Scientist: The starting design is a 69-residue minibinder against a SWIM-type domain-containing protein.

Target: MPKRIQRKRTKGWRMPENTVYVGRPTKWGNPYKVTAGKSCSCRSAGECDHMGLSYQDAVDLFKDRMERLKTLGRLDFDTDDLEGKDLACWCPLDQPCHADILLKLVNPPQGKAEG

Starting binder: PDFFRGEDPNSPEDRTRAIMRMGEYALRVEEEDPDKGQRLLDLSEFFYDNLFKYSFGQMQAMFDAILNQ

A model of the two together, with the target as the first chain:
Amino acid sequence: MPKRIQRKRTKGWRMPENTVYVGRPTKWGNPYKVTAGKSCSCRSAGECDHMGLSYQDAVDLFKDRMERLKTLGRLDFDTDDLEGKDLACWCPLDQPCHADILLKLVNPPQGKAEG
Amino acid sequence: PDFFRGEDPNSPEDRTRAIMRMGEYALRVEEEDPDKGQRLLDLSEFFYDNLFKYSFGQMQAMFDAILNQ
């Protein structure tokens, strides 16, 4: 069963085999950044729509985006590129992560769905 | 590598596309040199999150400085 991997900054850490990094700035990355009250690129000079996003807030926005794009037929990546692979991001494993949304999206339940 | 060739410096879409190419390059570097690749990926994410803070020339120079260490 494909799973989420947390990238580490510890010395000697390497990306495992059969694993794809899906964080920013890859095309699979979540554009909704988790912040701790700091503005991103629109800090003091302007307004920031994403100020104060929790892990769950960022994932909820990403999920809504993925569902919308899928419904419109406008996903900009091939799910085959990620299907069956572990997905890596920086998020702690005990926190929500957009990679969990991607795992479900690209690895649908394998039932006797069609003939 | 010249990530910004042909990109419009005033277009958010063009800047994002170029920075995505930077990140992809950083991941390839990481396969052979994990510490350097990680630093390049962090820089690319920083540019992604600060889309208009730096010029194309500045972003390219900062990337090259790490790449050539």

How does it sit?

Colleague: The structures and binding effects discussed here are all predicted, not measured. Two binder helices lie across a basic surface. The binder's Glu30, Asp42 and Glu45 form salt bridges with target Arg7, Arg9 and Arg24 respectively, and its Asp49 pairs with target Arg24 and Lys33. Binder Leu27 and Leu41 rest on target Tyr21, while binder Tyr48 covers target Arg24 and Pro25.

Scientist: The first round gives the binder Pro34→Gln + Asp42→Trp + Glu45→Gln. Is binding up, down or flat?

Colleague: Down, by prediction. Gln34 and Gln45 hydrogen-bond to the backbone of target Trp13 and Arg24, and Trp42 lies against target Arg9, but two salt bridges go, as does binder Gln38's contact with target Trp90. Neutral contacts may not repay those losses, though no single substitution can be blamed. The starting design stays as the parent sequence, the one we build on.

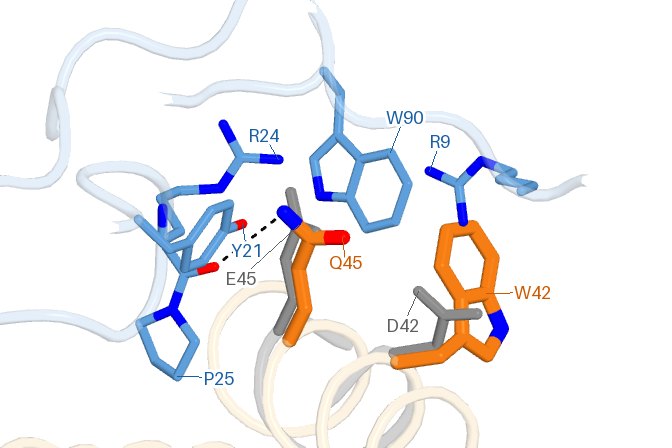
Glu45→Gln and Asp42→Trp, with old side chains gray, new ones orange, and target residues including Arg9 and Arg24 blue. Each close-up shows one of several predicted models, with close polar atoms joined by dashes; the text goes by what most predictions agree on, which may be fewer bonds.

Scientist: Characterise the effect of Met20→Tyr.

Colleague: Favourable: predicted binding improves. Methionine reaches only target Lys27, whereas tyrosine spans Pro25, Thr26 and Lys27, and binder Ile19 now meets target Pro25 too. The broad ring probably covers this loop better than a narrow chain. Tyr20 joins the parent sequence.

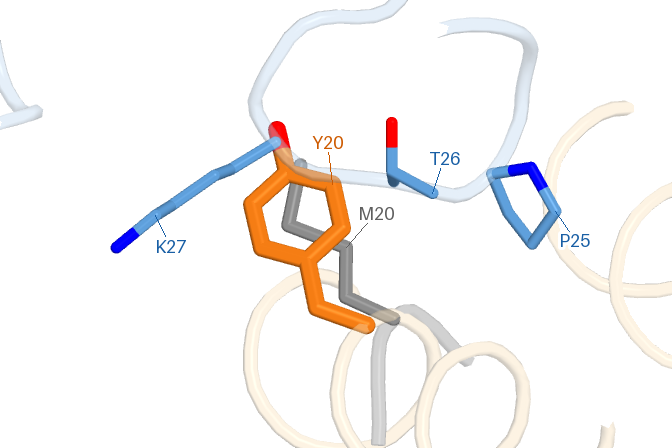
Met20→Tyr beside target Pro25, Thr26 and Lys27.

Scientist: Would an Ile19→Val variant outcompete the parent sequence?

Colleague: Plausibly not; they are modelled as evenly matched. Either side chain touches target Pro25, so isoleucine's extra carbon seems dispensable. Binder Gln38 picks up a hydrogen bond to target Arg7 without evident benefit. Ile19 stays.

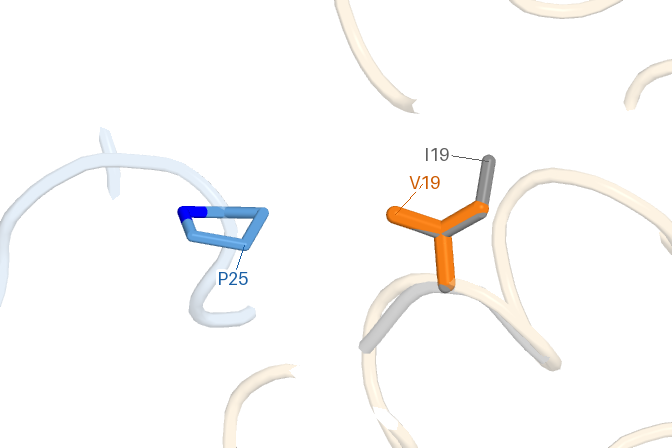
Ile19→Val beside target Pro25.

Scientist: Estimate whether Ile19→Val + Gly23→Ala + Glu31→Arg improves, impairs or maintains binding.

Colleague: It is predicted to improve greatly. Ala23 puts a methyl against target Pro25, which glycine only grazes, and alanine generally steadies helices. Arg31 keeps the main-chain hydrogen bond to target Arg14, adds bonds to the backbone of target Met15, Pro16 and Thr19, and leans on that methionine. Val19 alone is neutral, so the other two probably supply the gain, in unknown shares. All three are carried forward.

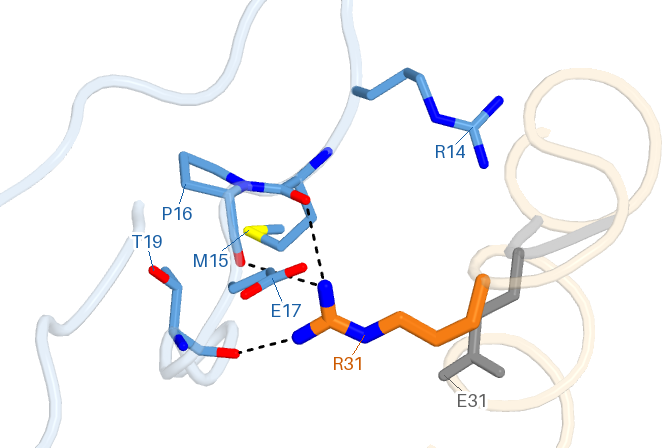
Glu31→Arg among target Arg14, Met15, Pro16 and Thr19.

Scientist: How would binding shift with Tyr20→Met + Asp64→Glu?

Colleague: It is expected to weaken. Met20 holds target Lys27 but gives up Pro25 and Thr26. Position 64, on the binder's third helix, has no lasting target contact either way, so the missing ring is the likelier cause. Neither is kept.

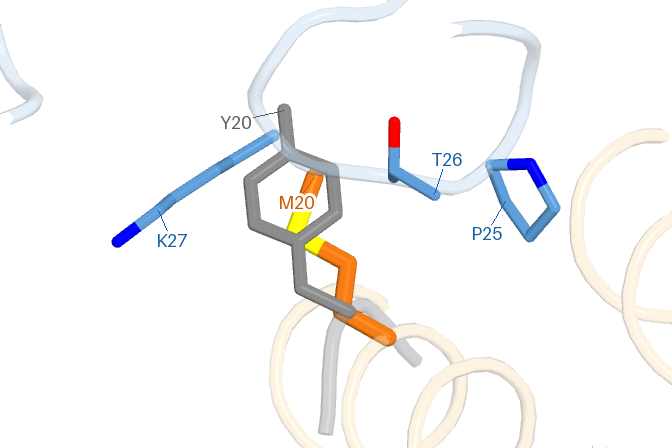
Tyr20→Met beside target Pro25, Thr26 and Lys27.

Scientist: I wonder whether Ala23→Ile makes a weaker binder or a stronger one.

Colleague: Much weaker, by prediction. Alanine fits against target Pro25, while the isoleucine variant cannot be placed reliably, leaving no contacts to interpret. My inference is that the gap takes a methyl but not a bulky branch. Ala23 stays.

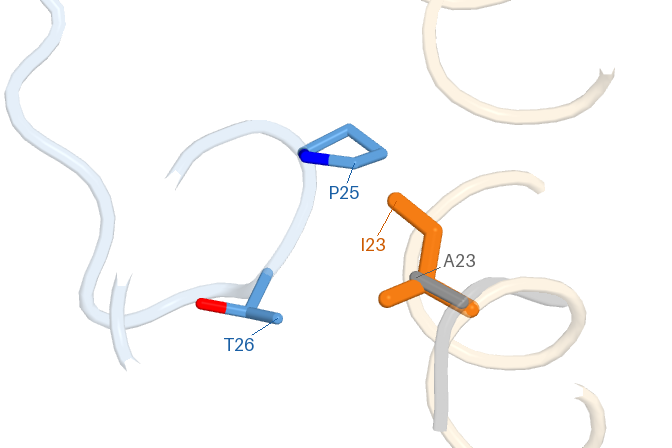
Ala23→Ile laid onto the earlier pose, near target Pro25 and Thr26.

Scientist: Up, down or flat after Arg31→Pro + Leu41→Phe?

Colleague: Sharply down in the predictions. Pro31 loses arginine's side-chain hydrogen bonds and may distort the helix. Phe41 retains target Tyr21 and Pro25 and adds Arg7, yet binder Glu45 and Asp49 both lose their bridges to target Arg24. Either substitution could be unsettling the fit, and both are dropped.

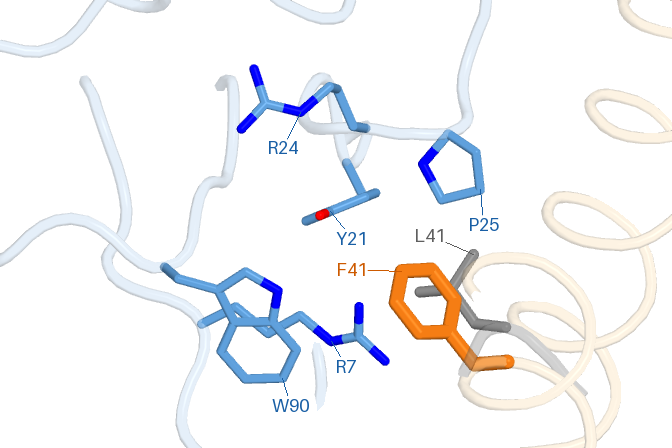
Leu41→Phe among target Arg7, Tyr21, Arg24 and Pro25.

Scientist: What is the effect of Val19→Ile + Tyr20→Met + Arg31→Glu?

Colleague: Unfavourable: modelled binding suffers. Ile19 still meets target Pro25, but Met20 does not, and Glu31 retains only the main-chain bond to target Arg14. Thinner coverage at both sites plausibly explains it. The parent sequence stands.

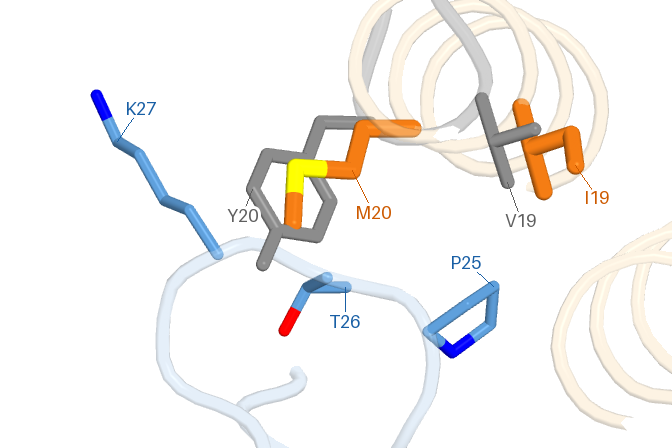
Tyr20→Met and Val19→Ile beside target Pro25, Thr26 and Lys27.

Scientist: Would Tyr20→Phe + Gln38→Glu + Asp42→Glu outcompete the parent sequence?

Colleague: No, it is predicted to lose, and is set aside. Phe20 covers the same loop, and Glu42 keeps the bridge to target Arg9. Glu38 also pairs with that arginine, abandoning target Arg7 and Trp90. That may be a poor trade, though the missing hydroxyl or the longer acid could also matter.

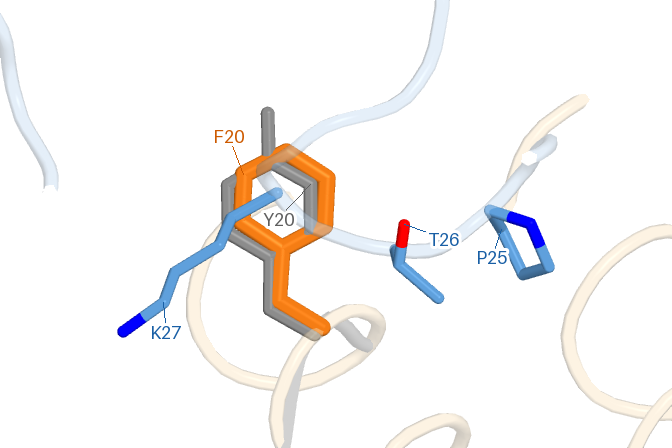
Tyr20→Phe beside target Pro25, Thr26 and Lys27.

Scientist: Does Ala23→Val + Leu27→Ala + Glu45→Lys improve, impair or maintain binding?

Colleague: It impairs predicted binding severely. Val23 still touches target Pro25, but Ala27 falls short of target Tyr21. Lys45 replaces a salt bridge to target Arg24 with a like charge, and binder Tyr48 and Asp49 lose that arginine too. Lost packing and repulsion probably combine. Nothing is kept.

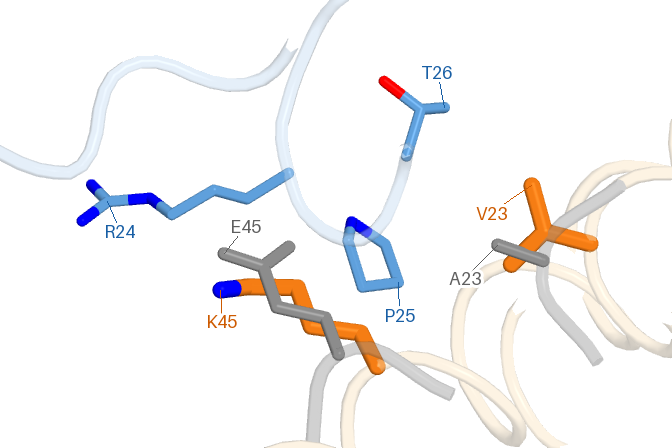
Glu45→Lys and Ala23→Val near target Arg24, Pro25 and Thr26.

Scientist: How would binding shift with Glu30→Lys + Leu41→Tyr?

Colleague: It is expected to weaken greatly, so the parent sequence stands. No trustworthy pose emerges to explain why. Lys30 might repel target Arg7, the glutamate's partner, and tyrosine might crowd leucine's place against target Tyr21 and Pro25.

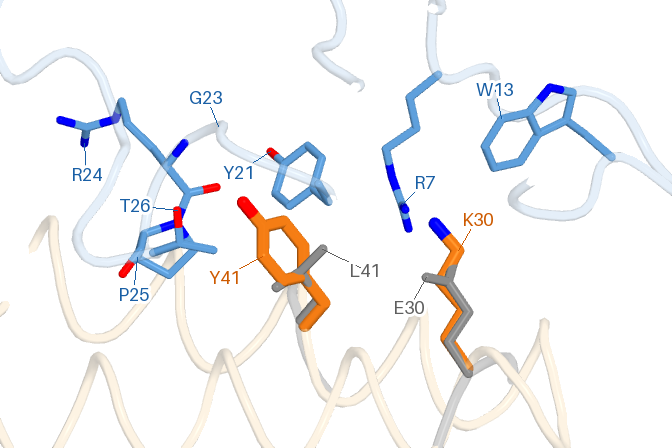
Leu41→Tyr and Glu30→Lys laid onto the earlier pose, near target Arg7, Tyr21 and Pro25.

Scientist: Is the binder weaker, stronger or equivalent with Arg31→Glu + Gln38→Leu?

Colleague: Equivalent, as computed. Glu31 forfeits arginine's side-chain bonds, while Leu38 exchanges a hydrogen bond to target Arg7 for packing against Arg9, still touching Trp90. Either leucine compensates or Arg31 matters less than its contacts suggest. The parent sequence is unchanged.

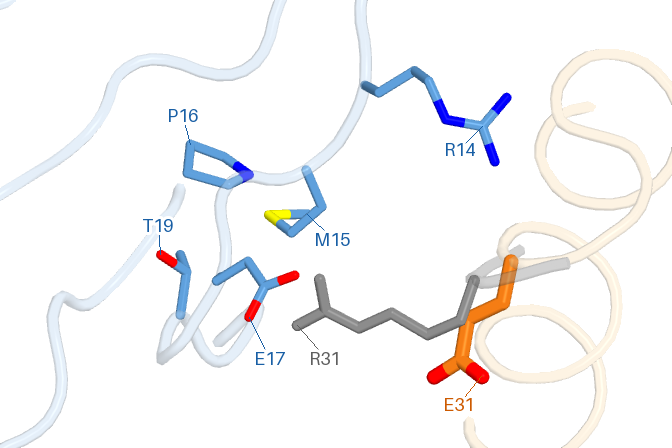
Arg31→Glu among target Arg14, Met15, Pro16 and Thr19.

Scientist: Glu45→Asp: up, down or flat?

Colleague: Flat, by prediction. The shorter acid still bridges to target Arg24 and touches Pro25, so either length seems to serve. Glu45 stays.

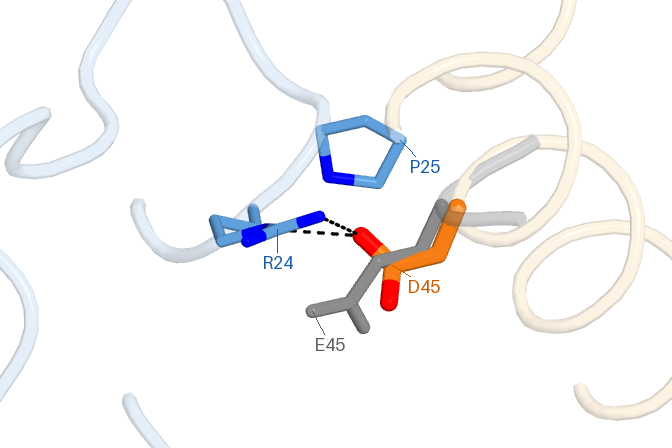
Glu45→Asp beside target Arg24 and Pro25.

Scientist: Characterise the round with Glu45→Met + Asp49→Glu.

Colleague: Favourable: computed binding improves. Both salt bridges to target Arg24 disappear. Met45 instead lies along target Arg24 and Pro25, and Glu49 merely brushes target Lys33. Methionine may suit the hydrocarbon parts of arginine and proline while avoiding the cost of stripping water from an acid, but its effect is not isolated. Both enter the parent sequence.

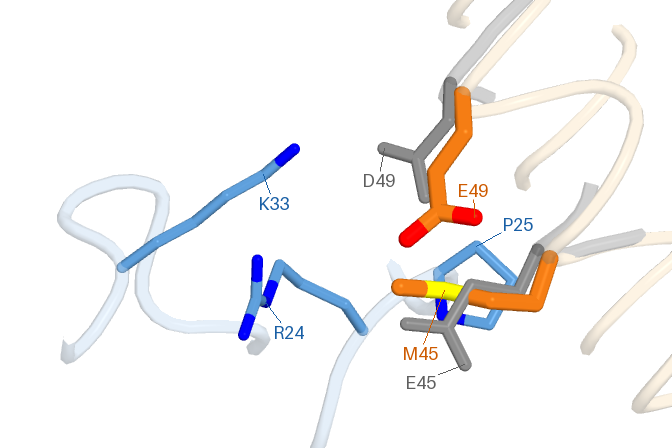
Glu45→Met and Asp49→Glu near target Arg24, Pro25 and Lys33.

Scientist: Would Glu30→Met + Arg31→Phe + Glu49→Pro outcompete that design?

Colleague: No, it is predicted to lose heavily. The binder sits differently, and none of the new residues holds the target steadily. Losing the bridge to target Arg7 and the bonds to the target backbone may free that end, while Pro49 could disrupt the second helix. All are dropped.

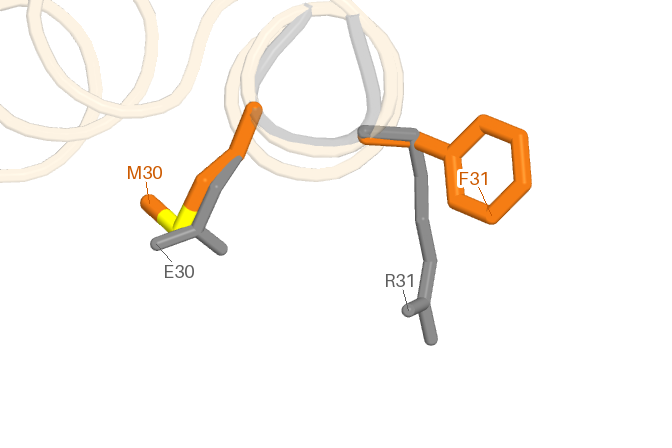
Arg31→Phe and Glu30→Met, with the old binder laid onto the new pose and no target residue near enough to draw.

Scientist: What is your estimate for Glu30→Gln + Gln38→Met + Tyr48→Phe?

Colleague: Predicted binding is badly impaired. Gln30 reduces the salt bridge with target Arg7 to a hydrogen bond, and Met38 touches that arginine without bonding to it. Binder Arg31 also loses its bonds to target Met15 and Pro16. Phe48 keeps tyrosine's contacts, so I suspect the eroded polar network. The parent sequence stands.

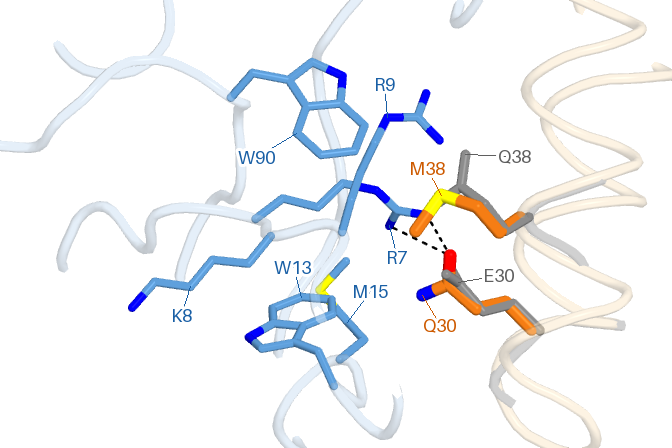
Gln38→Met and Glu30→Gln among target Arg7, Arg9, Met15 and Trp90.

Scientist: How would Met45→Lys shift binding?

Colleague: It is expected to weaken it. Lysine keeps target Pro25 but loses Arg24, plausibly because the positive charges repel. Met45 stays.

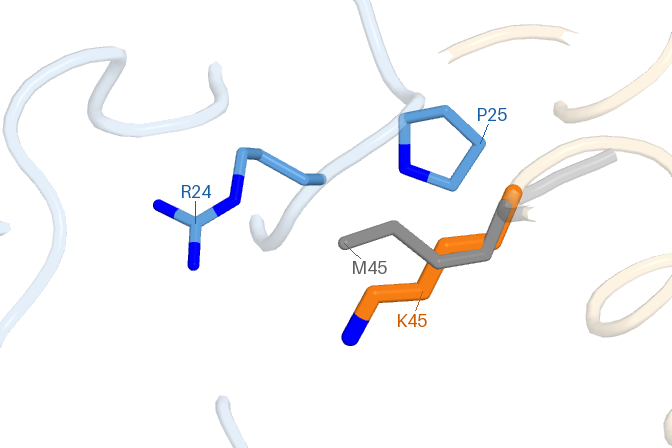
Met45→Lys beside target Arg24 and Pro25.

Scientist: Might you tell me whether Asp42→Gly makes it weaker or stronger?

Colleague: Weaker, as modelled. The bridge to target Arg9 goes, along with binder Gln38's hydrogen bond to target Arg7. The acid probably secures this stretch, and glycine may also loosen the helix. Asp42 stays.

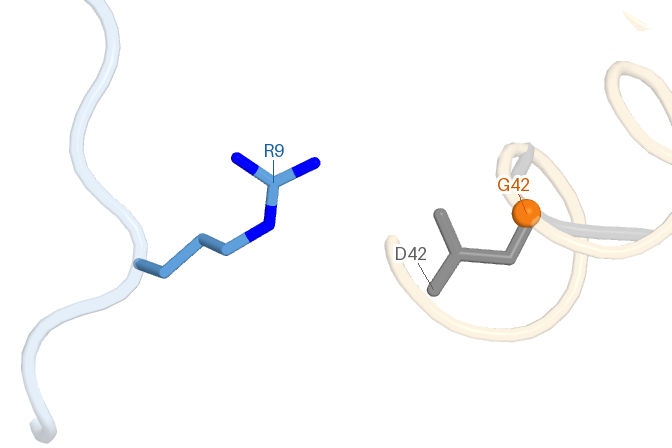
Asp42→Gly beside target Arg9.

Scientist: Up, down or flat with Tyr20→Trp + Arg31→Phe?

Colleague: Far down, by prediction, and neither is kept. With no dependable pose, the cause is uncertain. Tryptophan may be too large for tyrosine's place on the target's Pro25 loop, and phenylalanine cannot make arginine's side-chain hydrogen bonds.

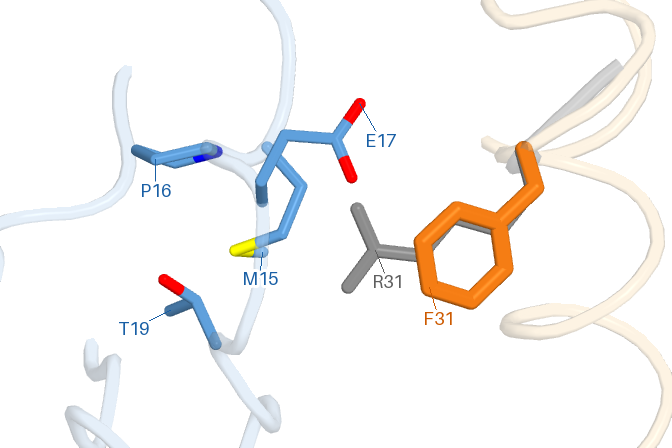
Arg31→Phe laid onto the earlier pose, near target Met15, Pro16, Glu17 and Thr19.

Scientist: Which design comes out best overall?

Colleague: The one carrying Ile19→Val + Met20→Tyr + Gly23→Ala + Glu31→Arg + Glu45→Met + Asp49→Glu. It is predicted to bind far better than the start, with a confidently modelled interface.

Final binder: PDFFRGEDPNSPEDRTRAVYRMAEYALRVEREDPDKGQRLLDLSMFFYENLFKYSFGQMQAMFDAILNQ

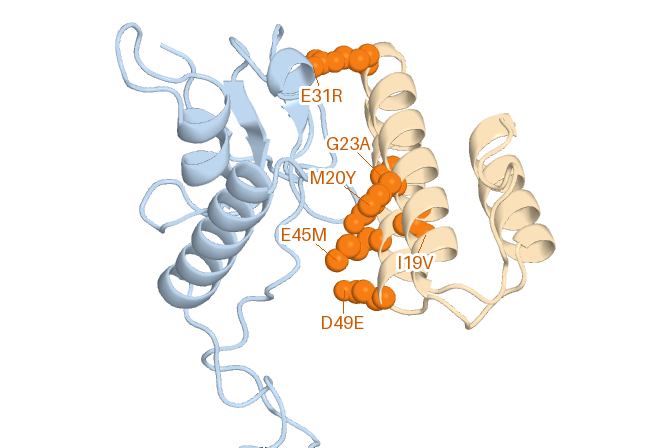
The final complex, with the target pale blue, the binder pale orange, and side chains that differ from the start as orange spheres.

Scientist: So what does this target want from a binder?

Colleague: The predictions favour close packing around the target loop from Arg24 to Lys27. On the binder, that means valine or isoleucine at 19, tyrosine at 20, a small alanine at 23 and the ring of Tyr48. Position 45 accepts either acid, but methionine, together with Glu49, does better.

Elsewhere they favour binder acids at 30 and 42 facing target Arg7 and Arg9, and leucines at 27 and 41 on target Tyr21, though much of that evidence comes from combined substitutions. Binder Arg31 and Gln38 supply hydrogen bonds, yet glutamate and leucine can jointly replace them.

They argue against bulk at 23, lysine at 45 and glycine at 42. Less directly, they also discourage removing the charge at 30, enlarging Leu41 to an aromatic, placing phenylalanine at 31, or adding prolines to the contact helices.